# Side-chain swaps in a minibinder against an Nlp family transcriptional regulator

The starting design is a 74-residue minibinder that meets its target, an Nlp family transcriptional regulator from Rhodobacterales, mainly through its N-terminal loop and first helix.

Target: MTKDAISWHPADVRAAVSKAGSTLAKIAEDAGLHVSTAQQALKRPCYAGEQAIAQFLGVPAHHIWPGRYDSAGLPKHPRIRKQLNADNSAVECQKEMAA

Starting design: SNYEPFDPELYDDDVFEYFEEKIKKMPDPEEAKRLLDAIRELRRLIESTDDPRRRRRYKREMFYNVQRLEKLLN

The two are predicted to dock like this:
């Protein structure tokens, strides 16, 4: 099986969040992130948003976005991986948003 | 890029609902309501216009309105 496995469709993520009684904006707020951070995760690699959604749903982030993580469960994106090694991961996907 | 460009698609119905809930709790919500209404309309215009110059103008206007609204809410 290739690691190009298909991520959940954004609509499926939204449906799961809605069925669990929340919204993407509320998930982001509850995690201390900018209000659009979870929406950003639906469109592109965004570690902070991915982790917030995954933690809320109780599903590992690599199950939702398998193509964004390696076999060890670490994000593949070089910039995000470098940021995690520096322990500043929460800021990466929201650079022009108020931090 | 060195900035994430402003992306109107990130400001979807979940975000609008969040803004509405925050606005309801404000002691003086009228300016925030106007900004949110303008933001909704600008997103519709961005999605429907075929003219790239108009789309860019609408994106700039939406960005400014979002920044101002977020400042009022914080």
């Amino acid at each position: 099986m290739t690691k190009d496995a298909i991520s959940w469709h954004p609509a499926d993520v939204r449906a799961a969040v809605s069925k669990a009684g929340s919204t993407l904006a509320k998930i982001a707020e509850d995690a201390g992130l900018h209000v659009s951070t979870a929406q950003q995760a639906l469109k592109r690699p965004c570690y902070a948003g991915e982790q917030a959604i995954a933690q809320f749903l109780g599903v590992p982030a690599h199950h939702i976005w398998p193509g964004r993580y390696d076999s060890a469960g670490l994000p593949k994106h070089p910039r995000i991986r470098k940021q995690l090694n520096a322990d500043n991961s929460a800021v990466e996907c929201q650079k022009e948003m108020a931090a | 890029s060195n900035y994430e460009p402003f992306d109107p698609e990130l400001y979807d119905d979940d975000v609008f609902e969040y803004f509405e809930e925050k606005i309801k709790k404000m002691p003086d919500p009228e300016e925030a309501k106007r900004l949110l209404d303008a933001i909704r309309e600008l997103r519709r215009l961005i999605e429907s216009t075929d003219d790239p110059r108009r789309r860019r103008r609408y994106k700039r206007e939406m960005f400014y309105n979002v920044q101002r609204l977020e400042k009022l809410l914080n």

In the binder's loop, Y3 lies against target E96 and L10 against target Q39 and Q40, while D7, E9 and D12 pair with the target's basic K43, R44 and R14. From helix 1, D14 meets target T23 and the backbone of L24, V15 and Y18 cover target V35, and K22 pairs with target E29. E70, in helix 3, hydrogen-bonds to target H34.

Every structure and outcome here comes from computation, and no affinity is measured. Each mutant is made from, and compared with, the best design so far, called the working design. Swaps always refer to binder residues.

## D12S

D12S gives a large predicted loss. The loop aspartate forms a salt bridge with target R14 and a hydrogen bond to target Q39, and the mutant cannot be placed reliably. Serine, shorter and uncharged, probably cannot replace those interactions.

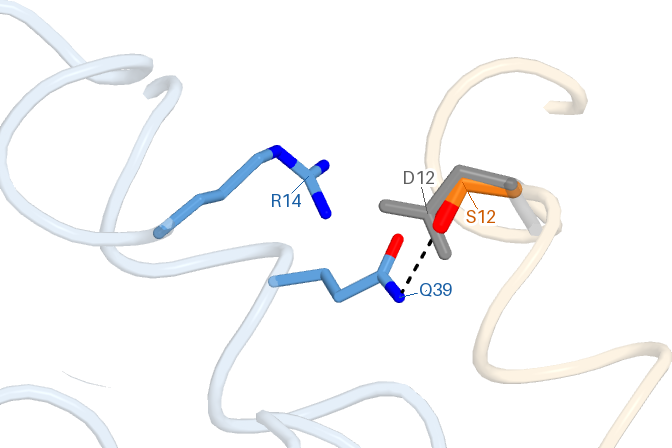
D12S near target R14 and Q39, with the old side chain in gray, the new one in orange and target residues in blue. The close-ups each come from a single predicted structure, whose polar contacts are dashed; the description keeps to bonds found in a majority of the models.

## S1Q, E4W and L10W

S1Q, E4W and L10W together are predicted to impair binding severely, leaving no dependable pose. In the working design's loop, S1 has no lasting target contact, E4 grazes target K95 and L10 rests on target Q39 and Q40. Tryptophan may be too bulky for these polar surroundings, but no swap is tested alone.

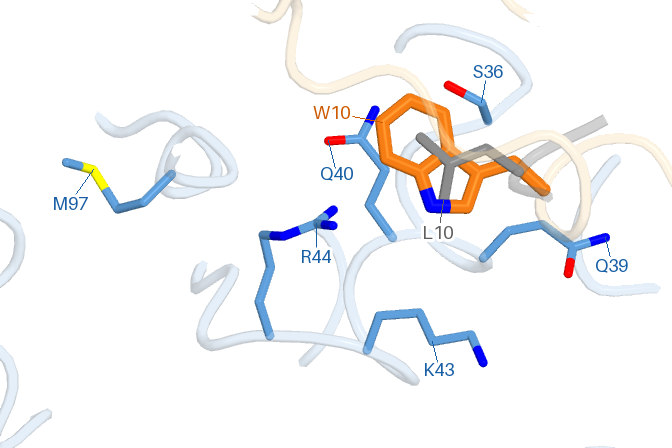
L10W beside target Q39, Q40, K43 and R44.

## E9D and F19Q

With E9D and F19Q, the predicted effect is negative, and the binder's position becomes uncertain. Aspartate keeps the charge of E9 but may fall short of its salt-bridge partner, target K43. Glutamine removes a helix 1 ring that only skims target V35. Either could be responsible.

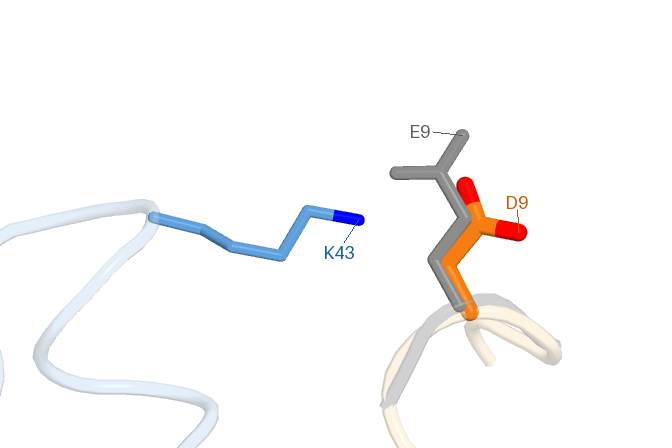
E9D beside target K43.

## V15E

V15E underperforms badly in silico and yields no reliable pose. The helix 1 valine makes a nonpolar contact with target V35. In this arrangement, a carboxylate may be pressed against that surface without a compensating polar partner.

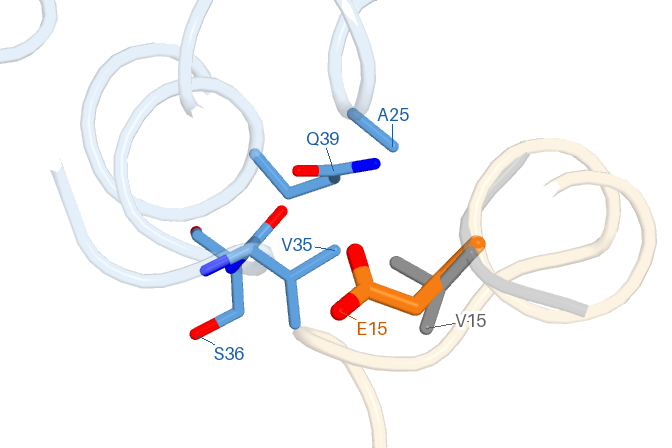
V15E laid onto the working design's pose, near target A25, V35, S36 and Q39.

## D7S, D12E and V15I

Combining D7S, D12E and V15I is predicted to diminish binding sharply, with no trustworthy placement. Serine gives up the charge that pairs D7 with target K43 and R44. The other swaps keep their chemistry but enlarge the side chains facing target R14 and V35, so lost charge and poorer fit are both plausible causes.

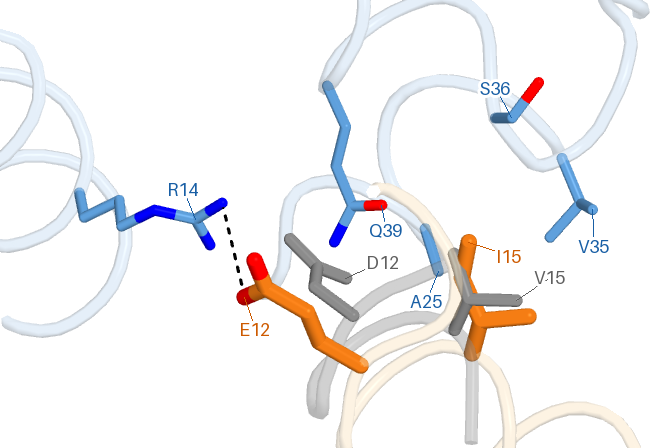
V15I and D12E near target R14, V35 and Q39.

## E9I and F19L

E9I with F19L brings a large predicted loss, and the complex is not modelled with confidence. Isoleucine cannot form the salt bridge of E9 with target K43, while leucine replaces the ring at the edge of target V35. Both positions again change together, so their effects remain entangled.

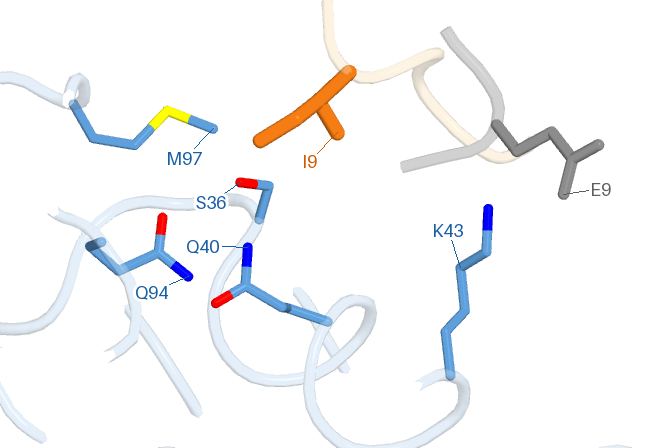
E9I laid onto the working design's pose, near target S36, Q40 and K43.

## Y3L and D7N

For Y3L and D7N, the predicted effect is strongly negative, and no firm pose emerges. The loop gives up the tyrosine lying against target E96 and the charge facing target K43 and R44. Both mutants that neutralize D7 fare poorly, which suggests that its charge matters, though each carries other swaps.

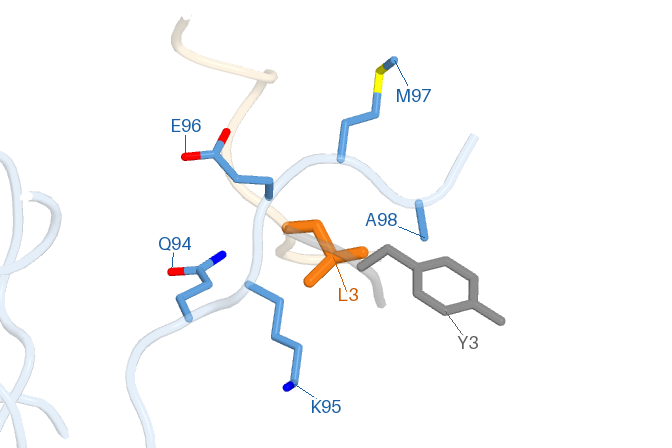
Y3L near target Q94, K95, E96 and M97.

## P5L

P5L is predicted to improve binding and enters the working design. The proline only brushes target E96, and the leucine has no consistent target contact, so the contacts do not explain the gain. Removing proline's backbone constraint may let the loop settle more favorably.

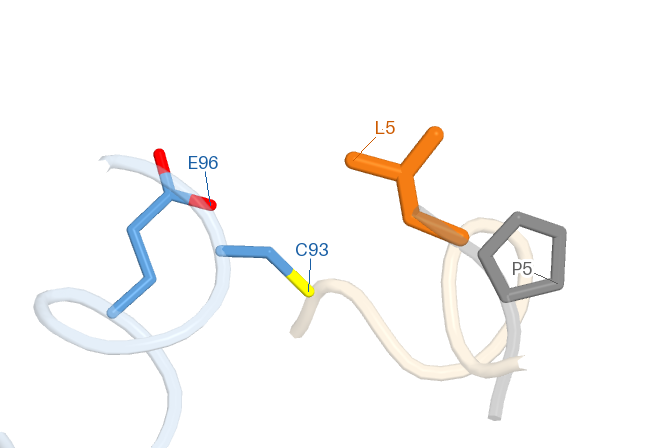
P5L near target C93 and E96.

## V15E with L5 in place

V15E, now on the P5L background, gives a large predicted loss. The valine's contact with target V35 again gives way to an uncertain pose. The altered loop evidently does not make this site suitable for glutamate.

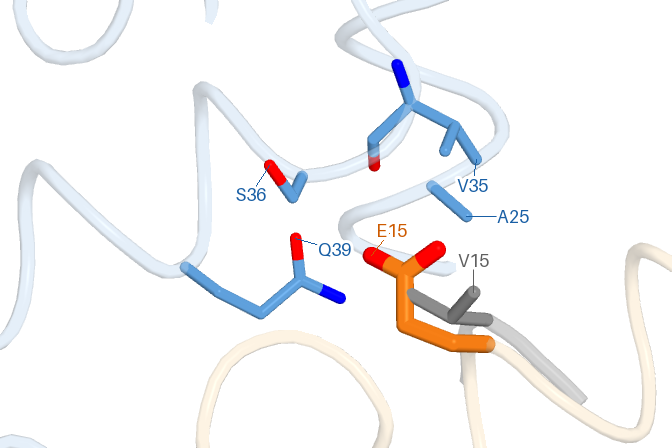
V15E laid onto the working design's pose, beside target A25, V35 and Q39.

## L10D, V15E and Y18V

The mutant with L10D, V15E and Y18V outperforms the working design in silico, and all three swaps are kept. The binder shifts on the target. Where L10 touched target S36, Q39 and Q40, D10 stays against Q39 and forms a salt bridge with K43. E15 lies along target A25, V35 and Q39 and hydrogen-bonds to Q39, while V18 retains the tyrosine's contacts with target A25, E29 and V35.

Elsewhere, binder E4 gains a salt bridge with target K95, and binder L5 reaches target C93. E9 and D12 lose their salt bridges, and D12 no longer nestles against target Q39.

The glutamate that is so costly alone now has a polar partner. A smaller neighbor at position 18 and a new anchor at position 10 may permit the shift, but the gain belongs to the combination.

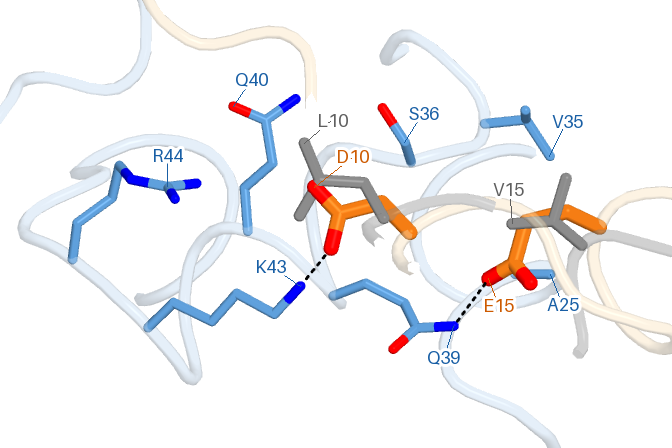
L10D and V15E near target A25, V35, Q39 and K43.

## E70D

E70D yields a predicted gain and is carried forward. The shorter helix 3 acid keeps the hydrogen bond to target H34 but no longer leans on that residue. Binder Y11 now touches H34 and gives up its contact with target V35 and its hydrogen bond to S36, while binder L5 leaves target Q94. Shortening the side chain may make room for Y11 beside the histidine.

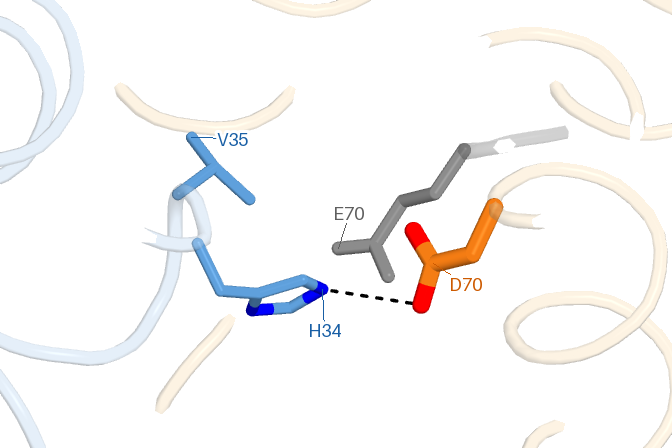
E70D beside target H34 and V35.

## E4T, D10Q and V18N

E4T, D10Q and V18N are together predicted to impair binding greatly, and the pose becomes unreliable. The loop loses the charges paired with target K95 and K43, and a polar amide replaces the valine against target A25, E29 and V35. Any of these could contribute.

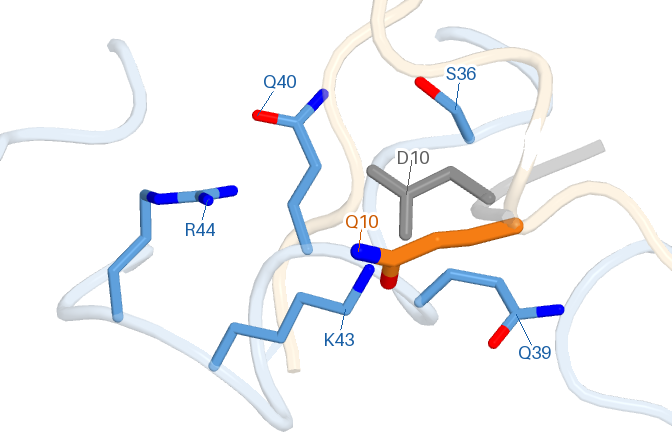
D10Q laid onto the working design's pose, near target Q39, Q40 and K43.

## E15M, V18F and K22N

The predicted effect of E15M, V18F and K22N, all in helix 1, is heavily negative, with no credible placement. Methionine lacks the carboxylate that hydrogen-bonds to target Q39, phenylalanine adds bulk against target A25 and V35, and asparagine cannot form a salt bridge with target E29.

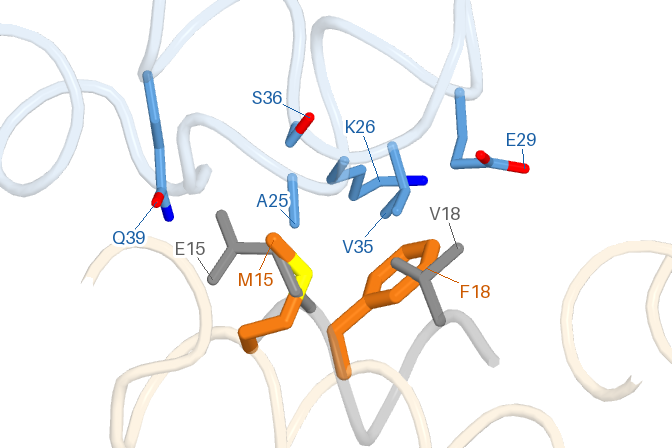
E15M and V18F near target A25, E29, V35 and Q39.

## K22N

K22N alone produces a large predicted loss and again leaves the pose unresolved. The lysine's long, positively charged side chain pairs with target E29, and a short neutral amide probably cannot hold this end of the interface. This swap could suffice to explain the preceding result, which therefore says little about M15 or F18.

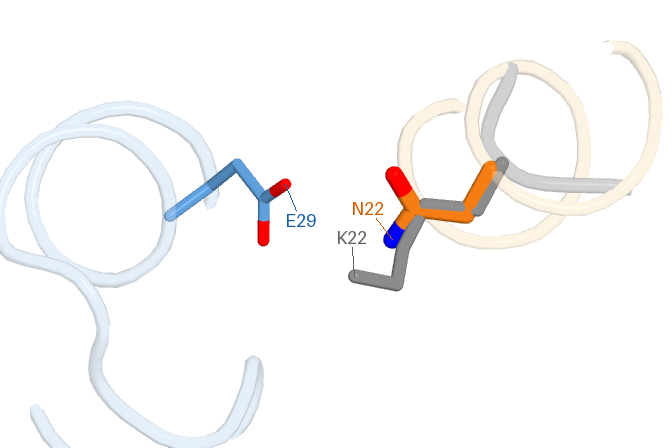
K22N laid onto the working design's pose, beside target E29.

## D10S and F19W

D10S with F19W leaves predicted binding essentially unchanged, and neither is kept. S10 loses the salt bridge to target K43 but stays against Q39 and hydrogen-bonds to it through the backbone. W19 contacts target V35 as the phenylalanine does. Binder L5 regains target Q94 and Y11 regains its hydrogen bond to target S36, while E15 sits less closely against target Q39. These exchanges may offset one another, and the charge at position 10 appears dispensable here.

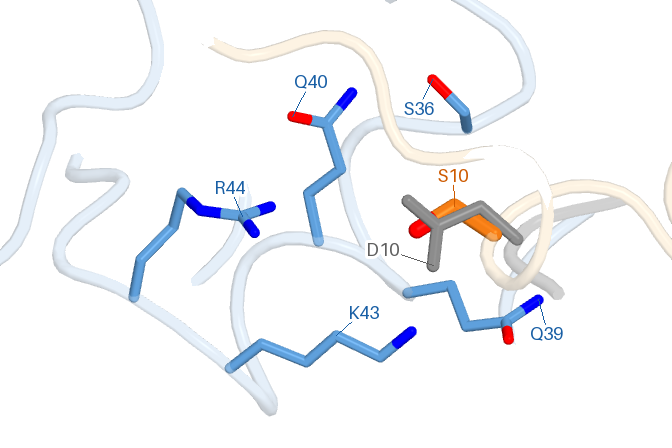
D10S near target S36, Q39 and K43.

## D14N and F19Y

D14N and F19Y are predicted to boost binding, and both join the working design. In helix 1, N14 rests against target T23 as the aspartate did. Y19 keeps the ring on target V35 and adds a hydrogen bond to target H34. The added hydroxyl is an attractive explanation, although removing the charge at position 14 may also help.

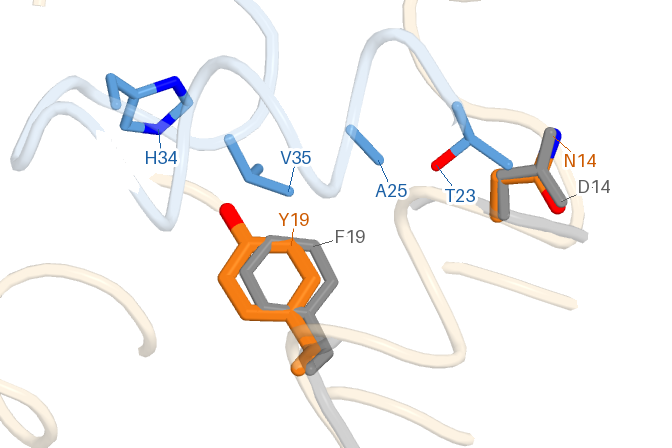
D14N and F19Y near target T23, H34 and V35.

## D10E, Y11M and K22R

D10E, Y11M and K22R together underperform by a wide margin in silico, giving no secure pose. Methionine removes the loop ring lying against target H34 and S36. The other swaps preserve charge but alter reach or shape opposite target K43 and E29. The cause cannot be assigned to one of them.

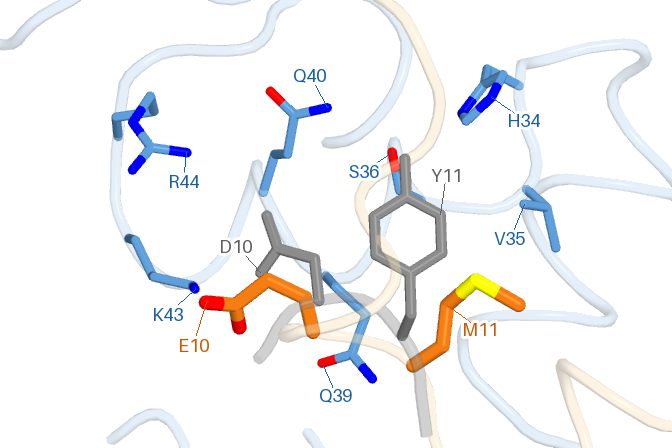
D10E and Y11M laid onto the working design's pose, near target H34, S36, Q39 and K43.

## E9D and E15F

E9D with E15F is predicted to diminish binding substantially. Position 9 merely trades a faint contact with target K43 for one with Q39. F15 still touches target V35 but loses the glutamate's contacts with A25 and Q39, including the hydrogen bond. That makes E15F the likelier cause, though E9D also appears in an earlier unfavorable mutant.

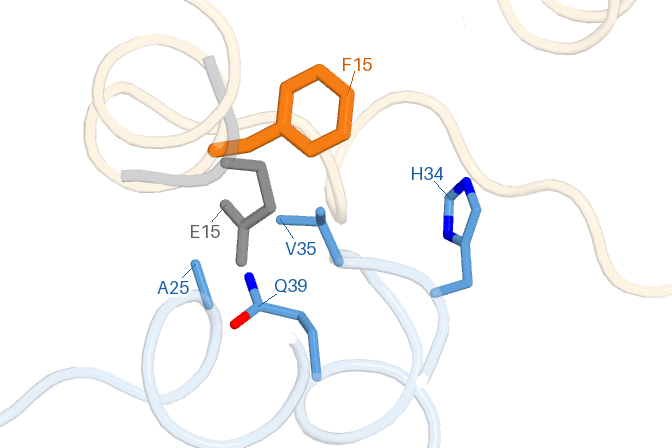
E15F near target A25, H34, V35 and Q39.

## The final design

The best design carries P5L, L10D, D14N, V15E, Y18V, F19Y and E70D. It shows a large predicted gain over the start, and its interface is modelled with confidence.

Final design: SNYELFDPEDYDDNEFEVYEEKIKKMPDPEEAKRLLDAIRELRRLIESTDDPRRRRRYKREMFYNVQRLDKLLN

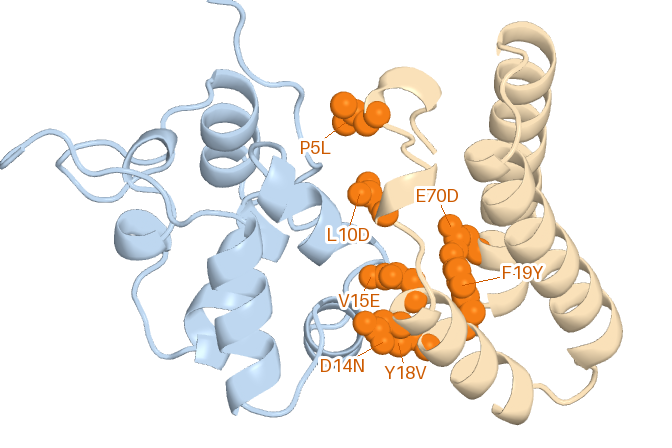
The final complex, with the target in pale blue, the binder in pale orange and side chains that differ from the start as orange spheres.

## What the predictions favor for this target

The predictions favor nonpolar contact around target A25 and V35, ringed by polar partners. In binder helix 1, that means a compact valine at 18, a tyrosine at 19 reaching target H34, and a glutamate at 15 hydrogen-bonding to target Q39. That glutamate is favored only in the shifted pose that comes with D10 and V18. Lysine 22 opposite target E29 and a short acid at 70 beside target H34 each have support from a single swap, while N14 against target T23 has support only alongside Y19.

The favored binder loop is acidic, with E4 facing target K95, D7 and D10 facing K43, and D12 hydrogen-bonding to Q39. Position 10 also tolerates serine, at least alongside W19. Binder Y11 covers target H34 and S36, and L5 ends up against target R44, C93, Q94 and K95.

The clearest swaps to avoid are K22N, D12S in the starting pose, and V15E without its companions. Neutralizing D7, placing tryptophans in the loop and putting phenylalanine at 15 also look unfavorable, though that evidence comes only from combined swaps.